# Changing a minibinder against pyridoxal phosphate homeostasis protein

The target is a bacterial pyridoxal phosphate homeostasis protein. Its binding site is built largely from loops and helices, and mixes charged side chains with nonpolar patches. The binder is a 68-residue minibinder. Every structure and binding outcome here is computed, and none is measured.

Target sequence: MGIAENVAAIRAELPSTVTLIAVSKTRPAADVREALATGQVNFGENYAQELRDKAEEIGAGPRWHFIGSLQRNKVKYVVGRAALIHDVDSLALAEEIGKRSGDAATGILIGVNFGEEQKSGIPVGQVLEFARQLAGVSGVALRGLMAIPPPSEDPEAAAPYFAELAALAAKGRADGLPLHELSMGMSHDWRVAIRHGATLVRVGSAIFGARPAKAPI

Starting binder: MPEPLRPDPRYEDAGPDDPVDAARMYLNGVDLSRYLEDPDDAKDPLNPGVALAELLKTYSRAELERYF

Co-folded model of the target and the binder:
Amino acid sequence: MGIAENVAAIRAELPSTVTLIAVSKTRPAADVREALATGQVNFGENYAQELRDKAEEIGAGPRWHFIGSLQRNKVKYVVGRAALIHDVDSLALAEEIGKRSGDAATGILIGVNFGEEQKSGIPVGQVLEFARQLAGVSGVALRGLMAIPPPSEDPEAAAPYFAELAALAAKGRADGLPLHELSMGMSHDWRVAIRHGATLVRVGSAIFGARPAKAPI
Amino acid sequence: MPEPLRPDPRYEDAGPDDPVDAARMYLNGVDLSRYLEDPDDAKDPLNPGVALAELLKTYSRAELERYF
């Protein structure tokens, strides 16, 4: 099936409260343009220089999300291009984003780590204090949380992690923190994530990976 | 004889950065040498330019094409 059919199938199942982010990492600009032609506007990129190159090649149209790990020295490629940066996991990174934001604040989410030793993200028990520290950083606008649960063959295995992220955001909102967005759920488990309050789902292979090999224009 | 490339299908989504993403970019015609222009960027093992260089020590282009 093609990109247009895949986007339509996913959108038919999404509540109106959920934003579909089409994850376009490693895909050519032509695939992004094909998805744009269907009305899809939110796209996710993992690699800062790939985002720079695609945004320059395509121009207006996409609303870009940066959803990969972001080092401070790569912020220069992302700020001014991405509307939302999903994996902010240090104060130093947030400060660099803020310095480069110009007049408008850059939207950010806190990346959350559920205890995996080899992953980025703020440990769960430190997330709310980190969110308070971000209030002191000019140039960023904290909007919520992001997580990637441990991989599993069973999409229901992610449910406890999605529930924990949603509960953490709700606790933060009760304390006055602006944790309204939940970026969670991918091709394998986005239906589970929706049940647990995802506001942004990040779908790549279910949109772009089913497309037959077709030469870019 | 090189080891087969074993991409984790869960990394094809918006999951963590995956070194095999560099192979996809390379096969799509992306000039990854541009990602190495800043020396600080070239220190990151998940930089697609760095990751591609490591993959090409093990795999030919033809072998990469068979995975994608």

Each variant is compared with the reference, the best design so far, which is initially the starting binder. Residues belong to the binder unless marked as the target's.

## G15L/D17N/D21K/R24K

In a loop, G15 and D17 hydrogen-bond to target N46. In helix 1, D21 forms a salt bridge with target K25 and a hydrogen bond with target Y47, while R24 rests against target T26.

Q: Is this set of changes likely to hurt the interaction?

A: Yes, it is predicted to hurt, and no reliable pose emerges. D21K puts a positive charge beside target K25, a plausible culprit, though the other changes could share the blame.

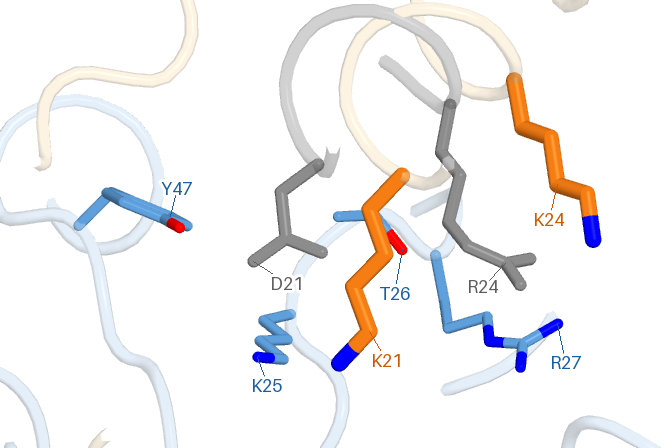
D21K and R24K are overlaid on the reference pose near target K25, T26 and Y47, with old side chains gray, new ones orange and target residues blue. Here and below, any dashes link polar atoms that lie close in one sampled model; the text follows the consensus of the predictions, so the two can differ.

## A14D

Loop residue A14 nestles against target M186 and R202.

Q: How would binding shift if the binder took on A14D?

A: Predicted binding weakens, and the binder's placement becomes uncertain. Stripping water from a carboxylate in this partly nonpolar spot may cost more than target R202 can repay.

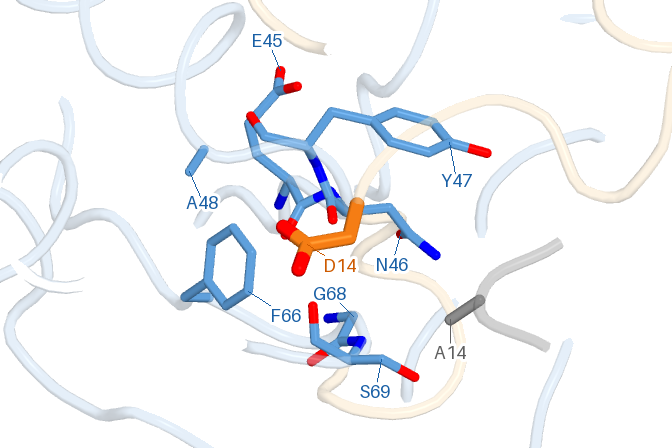
A14D is overlaid on the reference pose near target N46, Y47 and G68.

## R10Y/A14W/D18V/M25E

R10 touches target P151, and A14 touches target M186 and R202. In helix 1, D18's backbone hydrogen-bonds to target Y47, and M25 lies against target T26, Y47 and E50.

Q: With these changes, would the complex be more or less stable?

A: Less stable, by prediction, with no dependable pose. M25E may be repelled by target E50, but its effect isn't isolated.

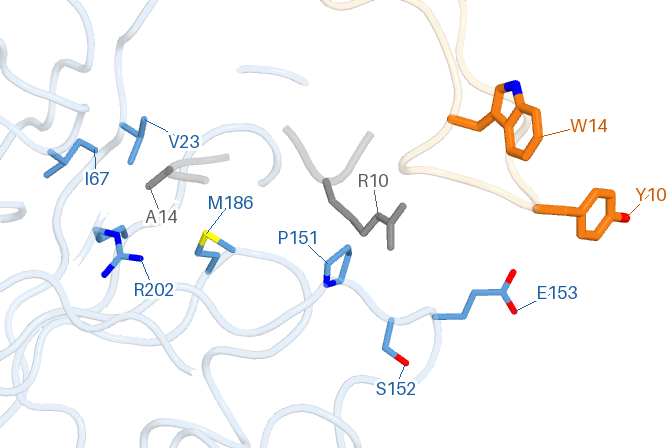
A14W and R10Y are overlaid on the reference pose near target P151, M186 and R202.

## A14F

An aromatic ring replaces the methyl group beside target M186 and R202.

Q: Would A14F bind any differently from the reference?

A: No, predicted binding is essentially the same, so the reference stays. F14 meets target G68 and I148, but hydrogen bonds to target N46, Y47 and S205 are lost elsewhere, perhaps cancelling the gain.

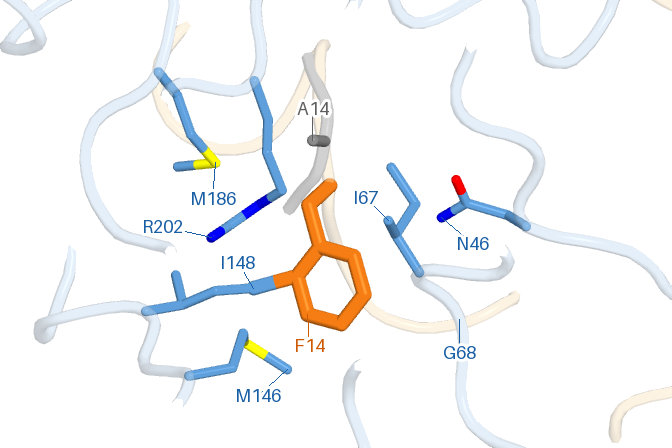
A14F is shown among target G68, I148, M186 and R202.

## G15S

The backbone of loop residue G15 hydrogen-bonds to target N46.

Q: How would G15S change the interaction?

A: The modelled strength hardly moves, and the change is set aside. The S15 backbone bonds to target K25 instead, apparently an even trade.

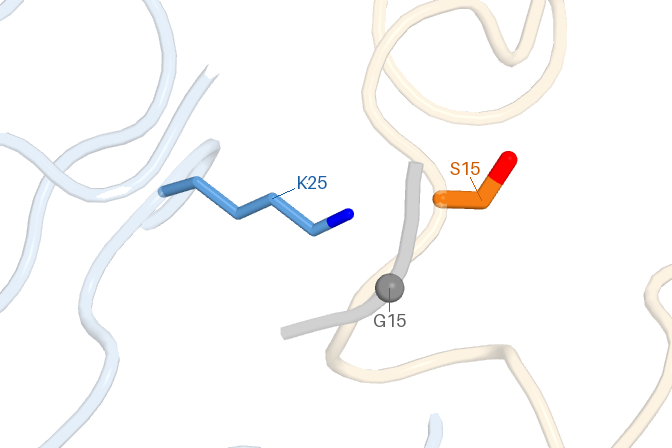
G15S is shown beside target K25, with the old binder laid onto the new pose.

## E12D/A14S/D40L/D44E

E12 grazes target K25 and S205, and D40 in helix 3 grazes target N73. A14 contacts target M186 and R202, while D44 pairs with target K74.

Q: Are these changes expected to increase affinity?

A: No, a decrease is expected, and the pose is unresolved. E12D and D44E preserve charge but alter reach, which might matter, though no single change can be blamed.

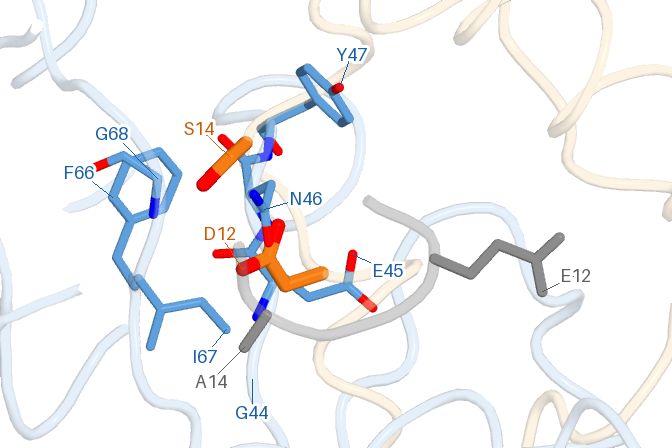
A14S and E12D are overlaid on the reference pose near target N46, Y47 and I67.

## V30F

V30, in the loop after helix 1, has no consistent contact with the target.

Q: Is V30F likely to hurt the interaction?

A: No, it is predicted to help, and this variant becomes the reference. F30 reaches target T26, R27, P28 and E50, and E12 gains a hydrogen bond to target S205. The larger ring probably covers surface that valine cannot reach.

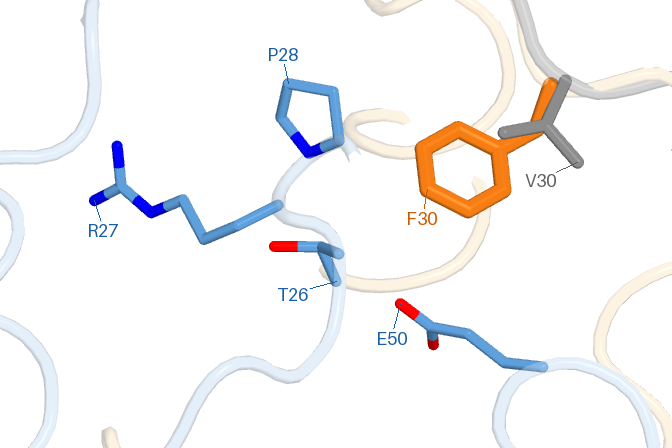
V30F is shown with target T26, R27, P28 and E50.

## D21L/N28E/D41I/E65G

D21 engages target K25, T26 and Y47, and N28 hydrogen-bonds to the backbone of target T26. D41 in helix 3 hydrogen-bonds to target Q49, N73 and Y77. E65 in helix 5 has no regular partner.

Q: How would binding shift with these changes?

A: Predicted binding weakens sharply, leaving no trustworthy pose. Leucine and isoleucine side chains cannot replace the aspartates' polar bonds, which may explain part of the combined loss.

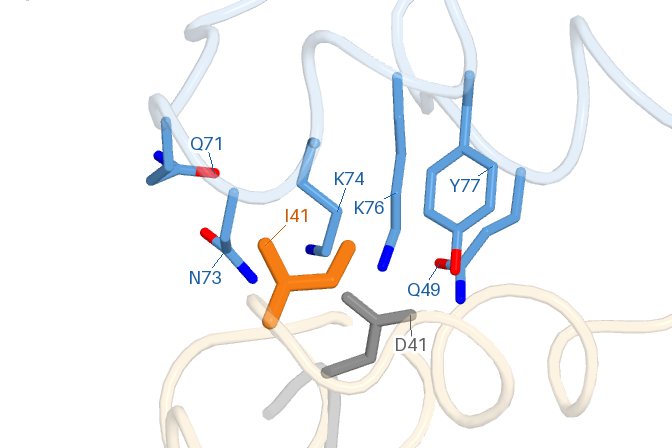
D41I is overlaid on the reference pose near target Q49, N73, K74 and Y77.

## D44T

Loop residue D44 forms a salt bridge with target K74.

Q: If D44T went in, would the complex be more or less stable?

A: Far less stable in the prediction, and the binder cannot be placed with confidence. Threonine is uncharged, so losing the salt bridge is the likely cause.

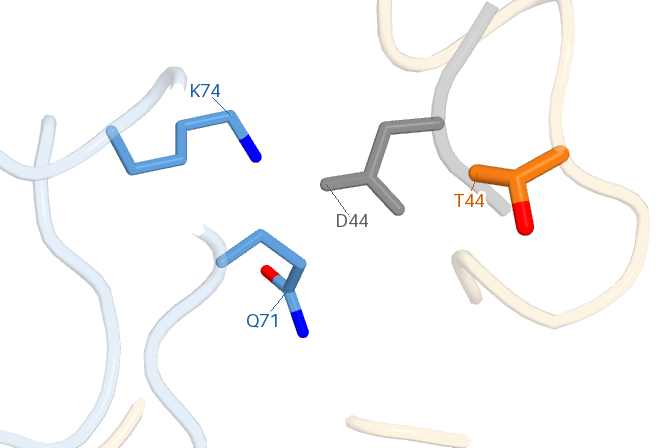
D44T is overlaid on the reference pose near target Q71 and K74.

## D18P

D18, at the start of helix 1, only brushes target Y47 in the current reference.

Q: Would D18P bind any differently from the reference?

A: Yes, it is predicted to bind more strongly, and it joins V30F in the reference. P18 still only brushes target Y47. Elsewhere, D13 gains contact with target G204 and L27 with target P212, while D41 loses target Y77. Proline often suits a helix's first turn, so it may help by fixing the backbone's shape.

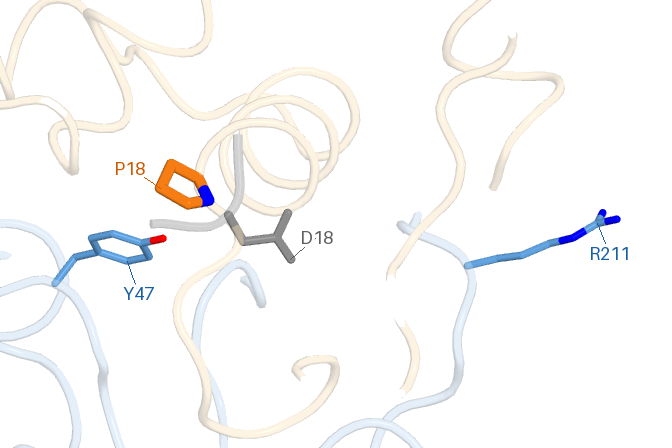
D18P is shown with target Y47 and R211.

## L27H/R34S/L46E/F68Y

L27 in helix 1 and the terminal F68 both lean on target P212. R34 in helix 2 pairs with target D53, close to the like-charged target R52. Loop residue L46 grazes target Y47.

Q: How would this set change the interaction?

A: It is predicted to weaken it greatly. H27 loses target P212, S34 only skims target Q49, and E46 stays peripheral. Y68 contacts target R211 and A213, which apparently fails to offset the lost packing and salt bridge.

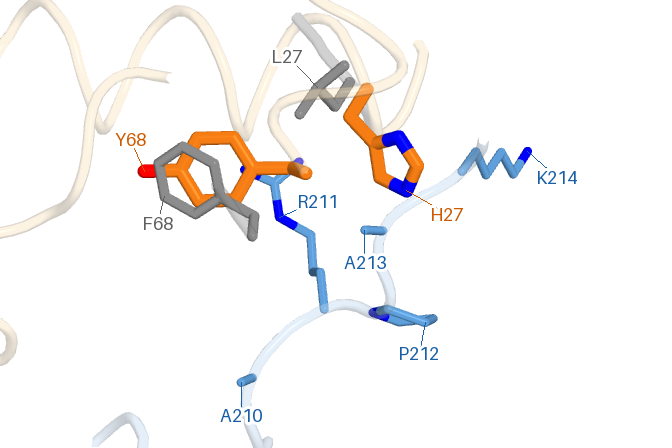
F68Y and L27H are shown with target R211, P212 and A213.

## S33D

S33 in helix 2 makes no lasting contact with the target.

Q: Is S33D expected to increase affinity?

A: No, a decrease is expected. D33 has no target partner either, and contacts elsewhere are both gained and lost, so they offer no clear explanation.

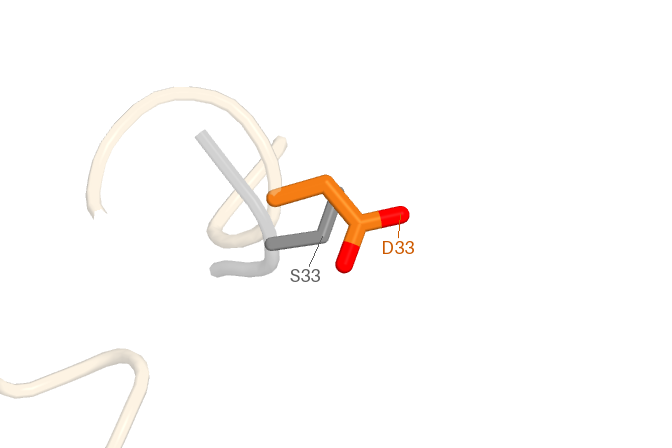
S33D is shown with no target residue close enough to draw.

## A14D/E37D/L46D/R66K

A14 contacts target N46, M186 and R202. E37 in helix 2 hydrogen-bonds to target Q49 and pairs with target R52. L46 grazes target Y47, and R66 in helix 5 has no regular partner.

Q: Are these changes likely to hurt the interaction?

A: Yes, predicted binding suffers. D14 forms a salt bridge with target R202, but sits against nonpolar target I67 and M186. The shorter D37 loses both partners, while positions 46 and 66 gain none. Burying one charge and pulling back another may both contribute.

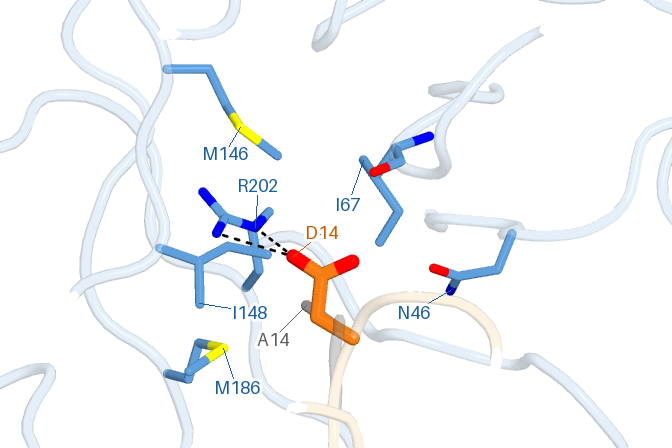
A14D is shown among target I67, M186 and R202.

## P4F/A14F/P16S/A53P

Only A14 consistently touches the target, at target N46, M186 and R202. P4 and P16 lie in loops, and A53 in helix 4.

Q: How would binding shift if the binder took on this set?

A: Predicted binding strengthens, and all four changes enter the reference. The pose shifts: F14 settles against target I67 and I148, S16 meets target Y47, and R10 gains a salt bridge with target E117. F4 and P53 stay off the interface. A14F alone makes little difference in the starting binder, so the gain probably depends on the other changes, new or inherited.

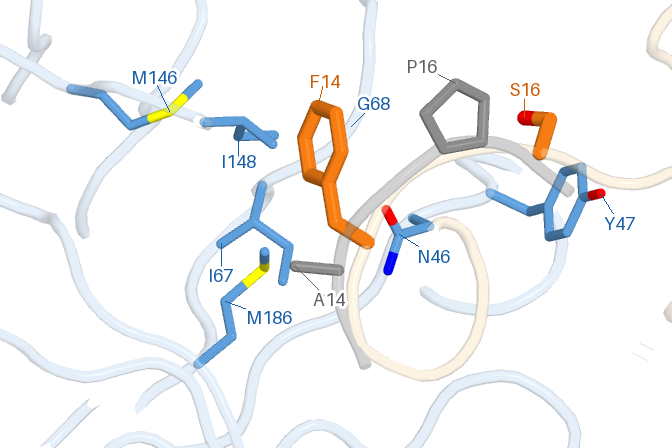
A14F and P16S are shown with target Y47, I67 and I148.

## R24K

R24 in helix 1 rests against target T26.

Q: With R24K, would the complex be more or less stable?

A: Much less stable, as modelled, so R24 stays. K24 keeps both the charge and the contact with target T26, leaving the loss unexplained by contacts. Arginine's broad, flat tip may do something that lysine's cannot.

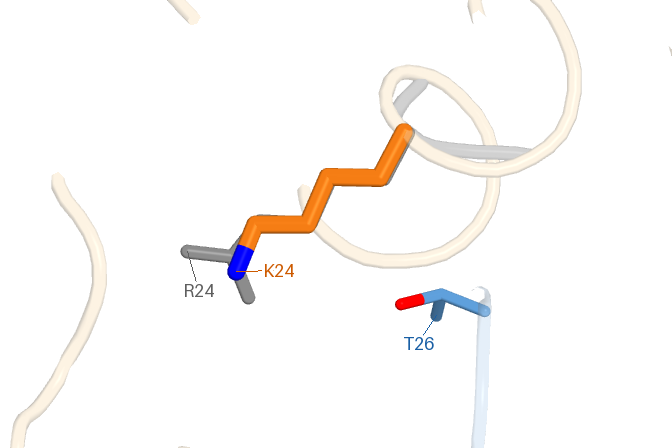
R24K is shown beside target T26.

## The final design: P4F/A14F/P16S/D18P/V30F/A53P

The best design overall has a confidently modelled interface and is predicted to bind far better than the start.

Final sequence: MPEFLRPDPRYEDFGSDPPVDAARMYLNGFDLSRYLEDPDDAKDPLNPGVALPELLKTYSRAELERYF

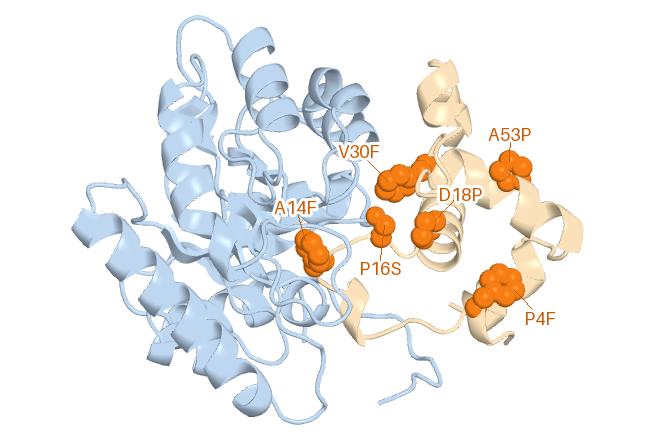
The final complex shows the target in pale blue and the binder in pale orange, with side chains that differ from the start as orange spheres.

## What this target wants

The predictions favor a nonpolar patch flanked by well-placed polar groups. An aromatic ring at position 30 covers target T26, R27, P28 and E50, alongside M25 and Y35. Proline is preferred to aspartate at 18, and arginine to lysine at 24. Position 14 accepts alanine or phenylalanine, the latter reaching target I67 and I148.

Acidic side chains meet the target's lysines: D21 pairs with target K25, D38 with target K76, and D44 with target K74. Only D44 is tested alone. D13 adds hydrogen bonds around target S187, and D41 to target Q49, N73 and Y77.

The predictions disfavor aspartate at 14 or 33 and threonine at 44. Less directly, the combined changes warn against replacing the acids at 21 and 41, putting a charge at 25, or giving up the salt bridge from R34 to target D53.